Client: The target is a probable molybdenum cofactor guanylyltransferase from Acidobacteriaceae: MSALLSAEGFVLAGGQSSRMGRDKALLELAGKPLIFRALNTLRSAGLLAKIAGAKADLSPFSSVVPDEITDAGPLGGICSALEVAEADLIAFLPVDLPLIPASLIRILIEDAGLTGVAVTVPSLNGFAQTFPAVVRREASRVLRAELEAGRLGVFAAFRSLGVRVVPVEFVPLSDEHGWPAYRWFWNVNTPEDLARVESALSAG

The starting nanobody, numbered sequentially along its chain, is: QVQLQESGGGLVQAGGSLRLSCVASGRSISDLVTVWFRQAPGKERKFVAAIRDSATSYAESVKGRFTISRDNAKNTVHLQMNSLKPEDTAVYYCHSFDFPLQDNYWGKGTQVTVSS

Predicted structure:
């Protein structure tokens, strides 16, 4: 039965680099825009990959779902994506997590299909990570209600639906680079973050 | 099976212009995302410009000087490069992604050399 569930992916492309005043999705990491990398991660996981939450014009890179409500944070993009999605399971990957392996996304999709829980996320060292997340399309109404009530915290909205947590330590996977899992969750928000991630990519 | 062939590279003086072409076979370019990258010796491949349908995106270093476009009748993507600088010297690669097949395709590259 789980093998019959369809999946698709969305990059959450919102956010500005506060230090640079630029759209984070277009910042380059090792010569490639973050949006290009995030789309490739979802595609490598076997998903059609679209873009949600973008403020800059990212339509050269893939289909873009417009936000209906400005300044609603990632939850706004998630709701817009779920409302147009056609697949049963929807994977969300923020543009600022460039080191998430495609294999982690595949495992979260498989787990969501087997358990039937509305939201599936990983954990690292006992701490649940809001992203990457796999969300059942049916969660759309509940998440929209949270958004309209002004409750914009994504993980809090996920908890209102029930969250399945997959500890990365118990999953028999490795990324293509053989990195420790904590690197997978490095965010890119500052030039120092970018330098750290670039150093890791060149060493690998 | 998309095959990509770049052409139009060469030697040009700073301030000059070149037009690169990327001819695709095996699939219509109207169904693909096409991206130009460039690689200077000893460096990583770097993003230059992308096109999908009529939408375009450019690296900051080339905005206002380079224009990406497509000719669907010839199944070709062009990169018009104006006001060339020595820093633009690189091998230019055409890249396409085919969504349904999940495949990446790369051309063999064309050399652009800008002398001062």
């Amino acid at each position: 039965m789980s093998a019959l569930l369809s999946a698709e992916g969305f990059v959450l492309a919102g956010g500005q680099s506060s230090r640079m005043g630029r759209d984070k999705a277009l910042l380059e990491l090792a010569g490639k825009p973050l949006i290009f990398r995030a789309l490739n991660t979802l595609r490598s996981a076997g998903l059609l990959a679209k873009i949600a939450g973008a403020k800059a014009d990212l339509s050269p890179f893939s289909s873009v779902v417009p936000d209906e409500i400005t300044d609603a944070g990632p939850l706004g993009g998630i709701c817009s994506a779920l409302e147009v999605a056609e697949a049963d399971l929807i994977a969300f990957l923020p543009v600022d997590l460039p080191l998430i392996p495609a294999s982690l996304i595949r495992i979260l999709i498989e787990d969501a299909g087997l358990t039937g829980v509305a939201v599936t996320v990983p954990s690292l060292n006992g701490f649940a990570q809001t992203f990457p997340a796999v969300v059942r399309r049916e969660a759309s109404r509940v998440l929209r209600a949270e958004l309209e009530a002004g409750r914009l915290g994504v993980f809090a909205a996920f908890r209102s639906l029930g969250v399945r947590v997959v500890p990365v330590e118990f999953v028999p996977l490795s990324d293509e680079h053989g990195w420790p899992a904590y690197r997978w969750f490095w965010n890119v928000n500052t030039p120092e973050d970018l330098a750290r991630v670039e150093s890791a990519l060149s060493a690998g | 099976q998309v095959q990509l062939q770049e052409s139009g590279g060469g030697l040009v003086q700073a301030g000059g212009s070149l037009r690169l072409s990327c001819v695709a076979s095996g699939r219509s370019i109207s169904d693909l995302v096409t991206v130009w990258f460039r690689q200077a010796p000893g460096k990583e491949r770097k993003f230059v410009a992308a096109i999908r349908d009529s939408a375009t995106s450019y690296a900051e270093s080339v905005k206002g000087r380079f224009t990406i476009s497509r000719d669907n009748a010839k199944n070709t993507v062009h990169l018009q490069m104006n006001s060339l600088k020595p820093e633009d010297t690189a091998v230019y690669y055409c890249h396409s992604f085919d969504f349904p097949l999940q495949d990446n395709y790369w051309g063999k590259g064309t050399q652009v050399t800008v002398s001062s």

Consultant: All structures and binding outcomes here are computed rather than measured.

Client: True or false: F97L+F99I+Q102N makes the nanobody a weaker binder.

Consultant: False, it is predicted to bind far more strongly and becomes the running best. In the binder's CDR3 loop, Ile99 rests against target Ser62 and Asn102 against target Arg43, which their predecessors only graze. Leu97 has less contact with Arg43 than Phe97 does. Smaller side chains may seat the loop better, though no single replacement can take the credit.

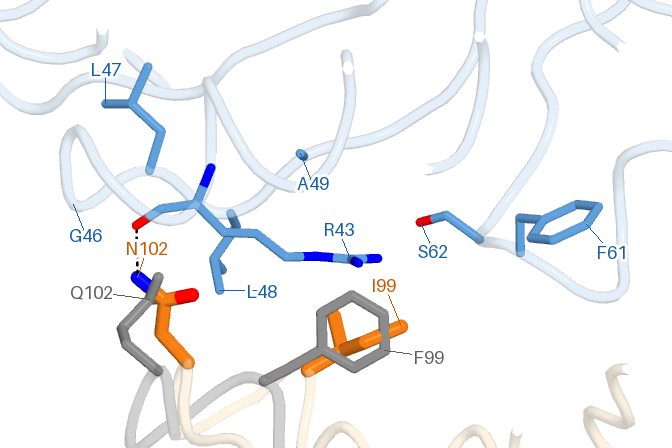
Q102N and F99I near target Arg43 and Ser62, with old side chains gray, new ones orange and target residues blue. Throughout, dashed lines are the polar contacts of just the one model drawn; the text counts only contacts that most of the models share.

Client: Does A55K+P100T+N104D reduce binding?

Consultant: No, it increases predicted binding, and all three carry forward. Binder Lys55 touches target Pro60, whereas Ala55 also touches Ser59. Binder position 100 still skims target Leu48, and 104 makes no lasting contact. The benefit may be indirect: binder Leu97 now settles against target Arg43, and Asn102 gains a hydrogen bond to the target's Leu47 backbone.

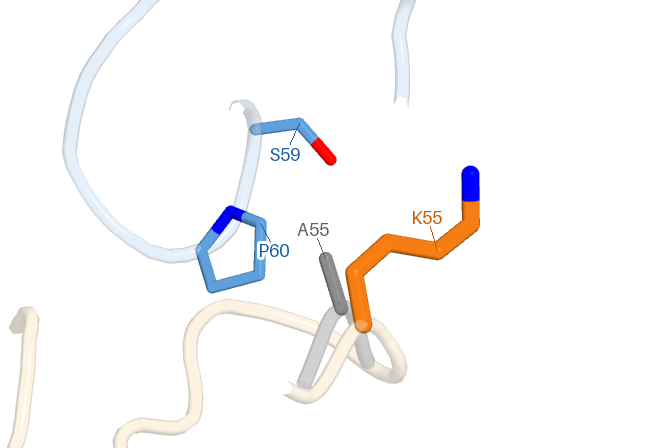
A55K near target Ser59 and Pro60.

Client: Does the A50D+R52D+L97F variant hold on more tightly?

Consultant: Seemingly not; its modelled grip loosens greatly and the pose changes. Binder Ala50's contact with target Phe61 disappears, as do Arg52's hydrogen bonds to target Ser59, Ser62 and Ser63. Both aspartates land by target Leu48, while Phe97 meets target Asn40 and Arg43. Burying two carboxylates by the original nonpolar patch is probably costly.

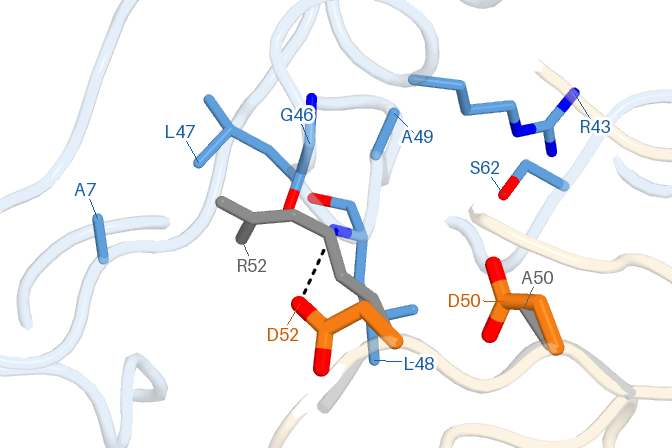
R52D and A50D near target Leu48 and Ser62, with the old binder overlaid on the variant's pose.

Client: True or false: V33D+A50L+I51L weakens binding.

Consultant: True, predicted binding is much weaker, with no reliable placement on the target. In the running best, binder Ala50 lies against target Phe61, with Val33 and Ile51 at the fringe of target Pro60. Added bulk or charge may disrupt that nonpolar fit.

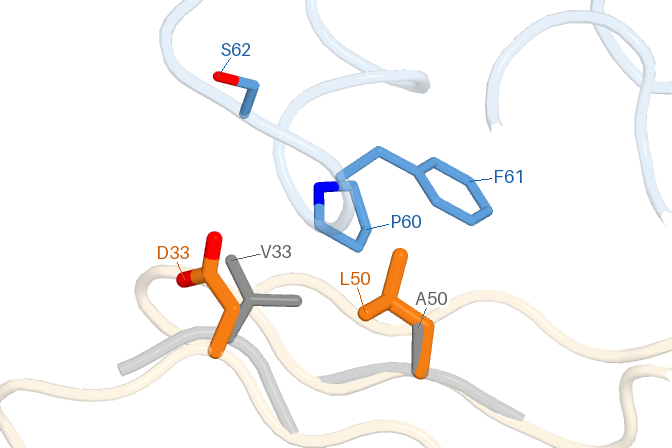
A50L and V33D laid onto the earlier pose, near target Pro60 and Phe61.

Client: Does V33L+I51K+I99L reduce binding?

Consultant: Yes, it reduces computed binding. Binder Leu33 engages target Phe61 more than valine does, Leu99 keeps the contact with target Ser62, and Lys55 picks up target Ser59. Lys51 gives up only isoleucine's faint touch on target Pro60, so the contacts do not explain the decline.

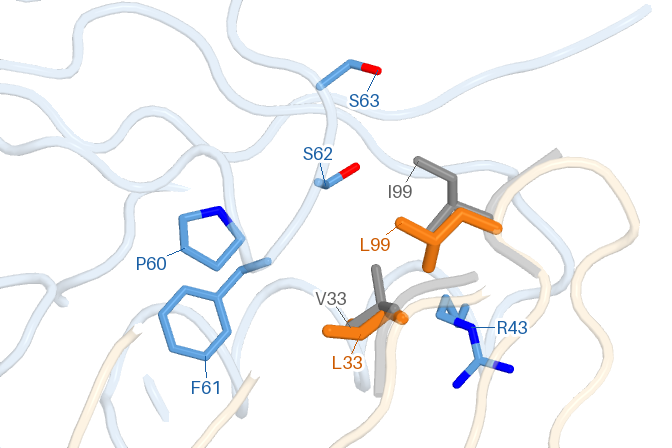
I99L and V33L near target Phe61 and Ser62.

Client: Does the K55R+S57Y+L101F variant grip more tightly?

Consultant: Seemingly not; its predicted hold is far looser. Binder Arg55 adds a salt bridge to target Asp57, Tyr57 adds contact with target Leu26, and position 101 still grazes target Leu48. However, binder Ala50 leaves target Phe61, and Arg52 loses its bond to the target's Ser62 backbone. The larger side chains may prop the CDR2 loop away.

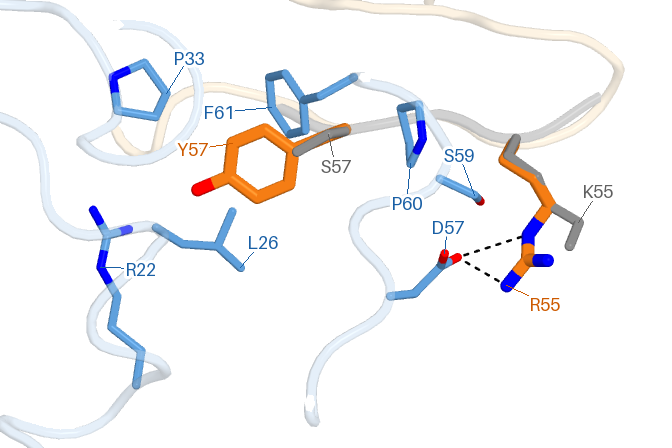
S57Y and K55R near target Leu26, Asp57, Pro60 and Phe61.

Client: True or false: S57N+A59I+N102L gives a weaker binder.

Consultant: True, far weaker in the prediction, and its position is uncertain. Binder Asn102 hydrogen-bonds to the backbone of target Arg43 and Leu47, which a leucine side chain cannot do. Enlarging binder Ser57, against target Pro60 and Phe61, or Ala59, near target Glu28, could also contribute.

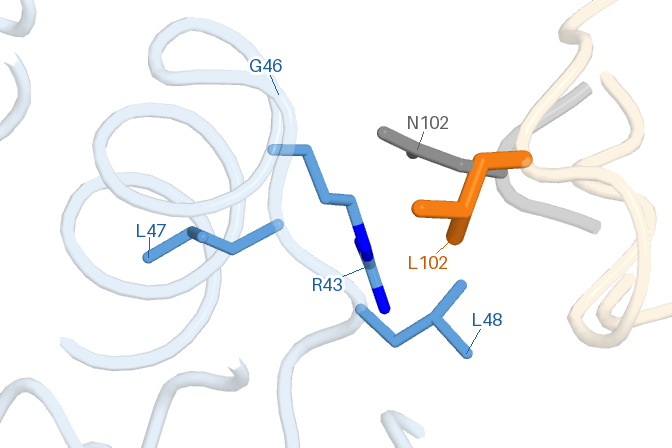
N102L laid onto the earlier pose, near target Arg43 and Leu47.

Client: Does S57K+L97F+L101F reduce binding?

Consultant: Yes, modelled binding falls sharply. Binder Lys57 keeps serine's partners and reaches target Leu26 and Asp57, hydrogen-bonding to the latter's backbone. The phenylalanines add no new contacts. Binder Arg52 again loses its bond to target Ser62, suggesting that a long side chain at 57 disturbs its neighbours.

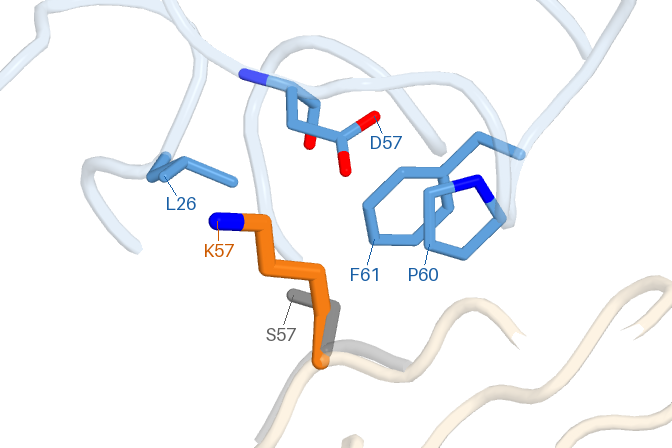
S57K near target Leu26, Asp57, Pro60 and Phe61.

Client: Does the R52N+T56I+L101T variant hold on more tightly?

Consultant: Seemingly yes; predicted binding improves, making it the running best. Binder Asn52 keeps arginine's contact with target Pro60 and bond to the Ser59 backbone, but drops those to Ser62 and Ser63. Binder positions 56 and 101 remain peripheral. Binder Lys55 gains target Ser59, while Asn102 loses its bond to target Arg43. These contacts offer no clear reason for the gain.

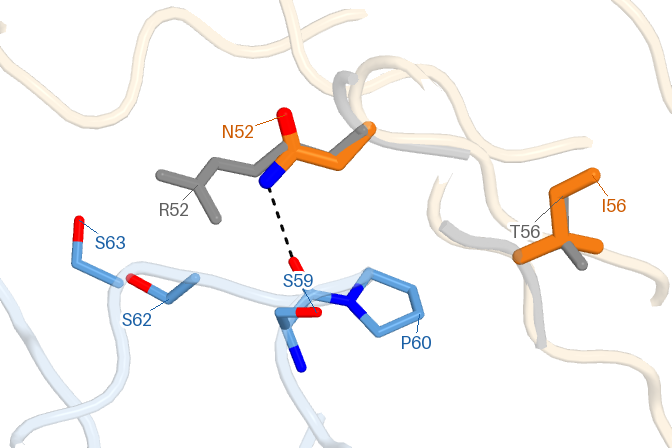
R52N and T56I near target Ser59, Pro60, Ser62 and Ser63.

Client: True or false: L32F+S54D+I56T weakens binding.

Consultant: False, it is expected to bind more strongly and becomes the running best. Binder positions 32 and 54 have no persistent target contact before or after, and the restored Thr56 brushes target Pro60 just as isoleucine does. An effect on loop shape is possible, but direct contacts leave this unexplained.

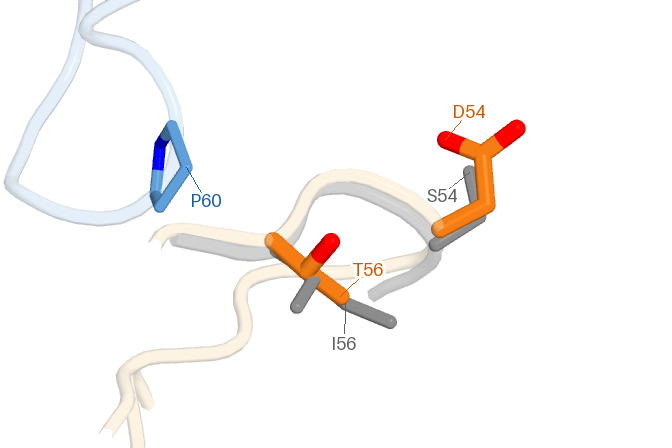
I56T and S54D with target Pro60.

Client: Does A50R+N52G+K55D reduce binding?

Consultant: Yes, predicted binding drops steeply, leaving no dependable pose. In the running best, binder Lys55 forms a salt bridge with target Asp57, which an aspartate would probably repel. Gly52 removes a side chain facing target Ser59 and Pro60, and Arg50 may crowd target Phe61.

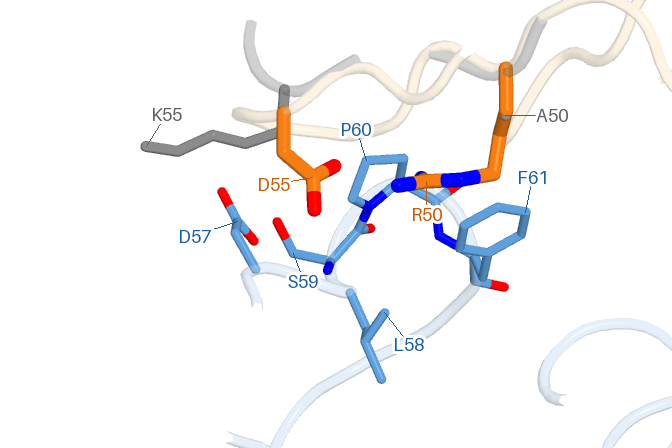
A50R and K55D laid onto the earlier pose, near target Asp57, Pro60 and Phe61.

Client: Does the N52S+S57A+I99R variant grip more tightly?

Consultant: Seemingly not; its computed grip is much looser. Binder Ser52 lacks asparagine's bond to target Ser59, and Arg99 keeps target Ser62 but loses isoleucine's contact with Ser63. Binder Glu60 also stops packing against target Arg22. Ala57 still touches target Pro60 and Phe61, although serine's missing hydroxyl could matter.

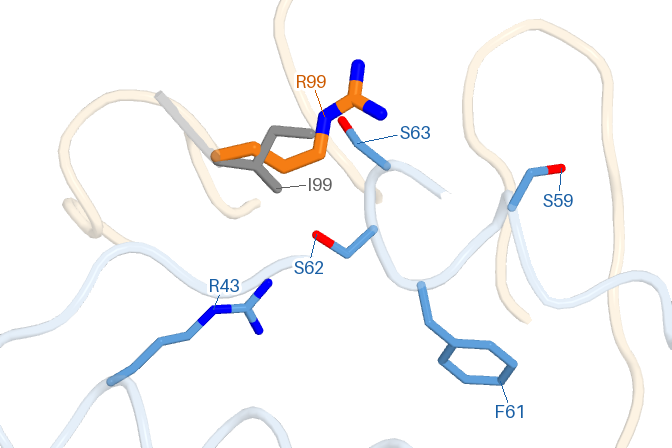
I99R near target Arg43, Ser62 and Ser63.

Client: True or false: I51F+S57T+N102F makes a weaker binder.

Consultant: True, it is predicted to be far weaker, with no trustworthy arrangement. Phenylalanine lacks the amide of binder Asn102, which bonds to the target's Leu47 backbone. Extra bulk at binder positions 51 and 57, near target Pro60, may add to the cost.

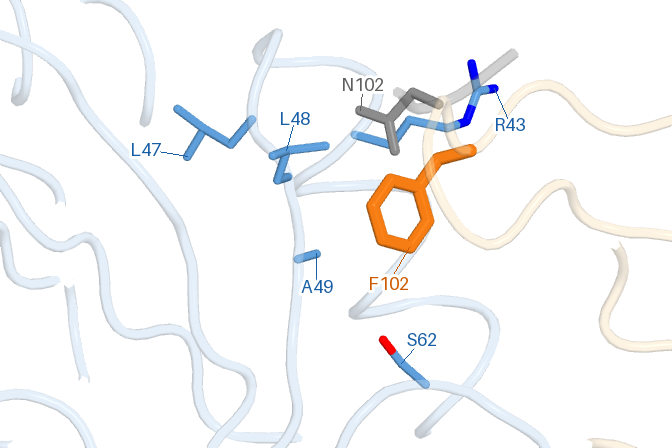
N102F near target Arg43, Leu47 and Leu48.

Client: Does A50G+I51F+N52I reduce binding?

Consultant: Yes, expected binding falls greatly, and the pose is unresolved. Binder Gly50 removes the methyl group touching target Phe61, and Ile52 cannot replace asparagine's hydrogen bond to target Ser59. Either loss, or the larger ring at binder 51, could unsettle CDR2.

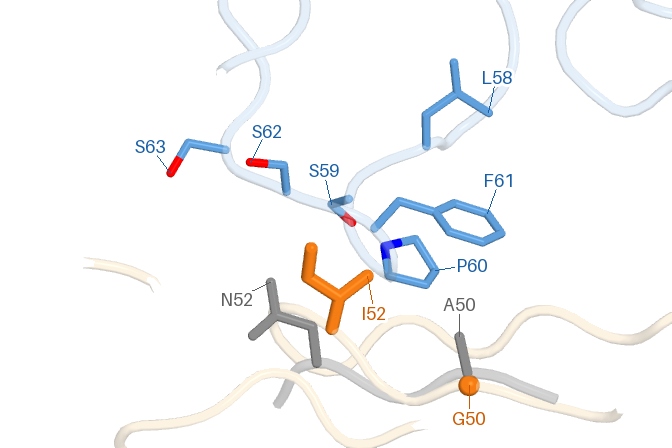
N52I and A50G laid onto the earlier pose, near target Ser59, Pro60 and Phe61.

Client: Does the N52Y+S57I+T101W variant hold on more tightly?

Consultant: Seemingly not; its predicted hold weakens severely, without a convincing placement. Binder Asn52 and Ser57 both lie against target Pro60, where bulkier, less polar replacements may not fit. Thr101 only skims target Leu48, so tryptophan's role is unclear.

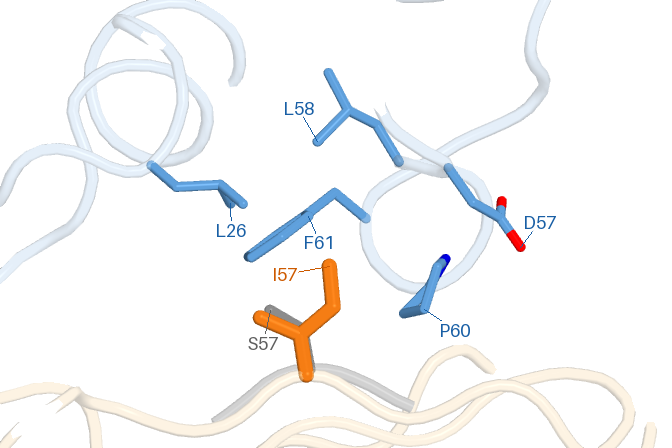
S57I near target Leu26, Pro60 and Phe61.

Client: True or false: V33D+S57D+A59L weakens binding.

Consultant: True, modelled binding is far weaker, in a different pose. Binder positions 33 and 57 both leave target Phe61: Asp33 forms a salt bridge with target Arg43, while the binder's Asp57 meets target Leu48, Lys50 and Ser63. Leu59 loses alanine's light touch on target Glu28. The nonpolar patch probably disfavours these charges.

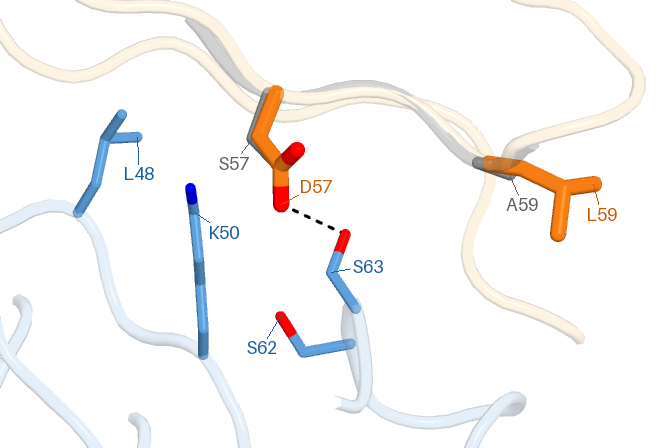
S57D and A59L with target Leu48, Lys50 and Ser63, the old binder overlaid on the variant's pose.

Client: Does S57Q+L97R+I99L reduce binding?

Consultant: Yes, by a large predicted margin, despite several added contacts. Binder Gln57 reaches target Leu26 and the Asp57 backbone. Arg97 hydrogen-bonds to target Asn40 but puts positive charge beside Arg43, a likely penalty. Binder Leu99 lacks the contact with target Ser63, and Glu60 loses its backbone bond to target Glu28.

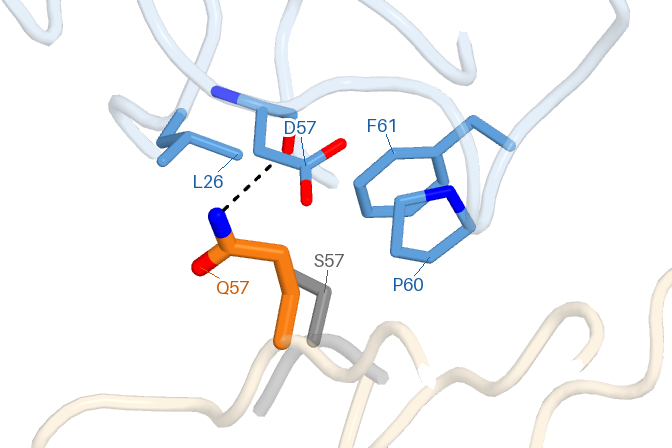
S57Q near target Leu26, Asp57, Pro60 and Phe61.

Client: Does the S57T+T100Y+N102G variant grip more tightly?

Consultant: Seemingly not; its modelled grip slackens greatly and the pose shifts. Binder Thr57 trades target Phe61 for Asp57, Tyr100 has no stable partner, and Gly102 loses the bond to target Leu47. Some contacts appear elsewhere, but the binder's framework loses those with target Gly31 and Phe36, suggesting that the loops help position it.

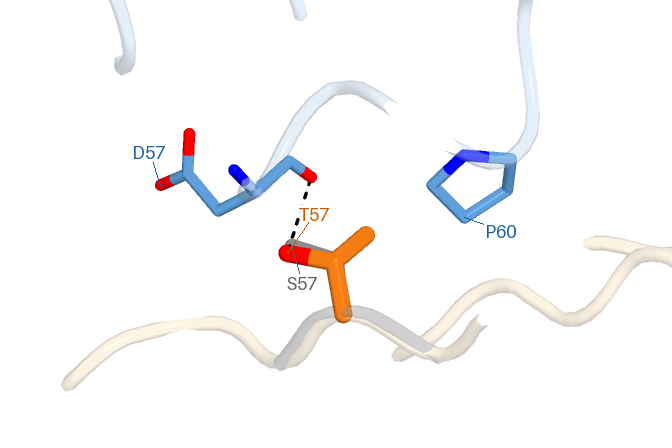
S57T near target Asp57 and Pro60, with the old binder overlaid on the variant's pose.

Client: Which design is best overall?

Consultant: The running best after L32F+S54D+I56T, with a confidently modelled interface and far stronger predicted binding than the start. Altogether it carries L32F+R52N+S54D+A55K+F97L+F99I+P100T+L101T+Q102N+N104D.

Its sequence is: QVQLQESGGGLVQAGGSLRLSCVASGRSISDFVTVWFRQAPGKERKFVAAINDDKTSYAESVKGRFTISRDNAKNTVHLQMNSLKPEDTAVYYCHSLDITTNDDYWGKGTQVTVSS

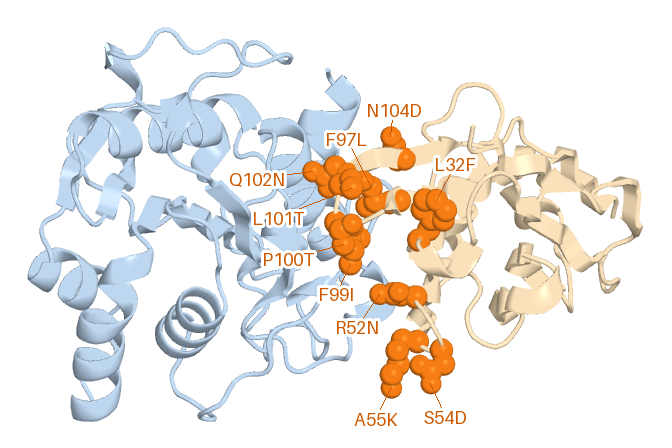
The final complex, with target pale blue, binder pale orange and side chains differing from the start as orange spheres.

Client: What does this target want from a binder?

Consultant: The predictions favor compact side chains around target Pro60 and Phe61: nonpolar Val33 and Ala50 on the binder, and small, polar Ser57. Beside them, they favor a hydrogen-bond donor, Asn52, for the target's Ser59 backbone, and positive Lys55 for target Asp57.

In CDR3, they favor aliphatic Leu97 against target Arg43, Ile99 against target Ser62 and Ser63, and Asn102's short amide for the target's Leu47 backbone. The framework completes the interface: binder Phe37 meets target Phe36, Phe47 bonds backbone to backbone with target Gly31 and touches Phe61, and binder Glu60 pairs with target Arg22.

Replacements come in groups, so individual preferences remain inferences. Still, every variant replacing binder Ala50, Ser57 or Asn102 has far weaker predicted binding. The predictions also favor avoiding acidic residues against target Phe61, positive charge beside target Arg43, and bulk that gains contacts at the expense of existing ones.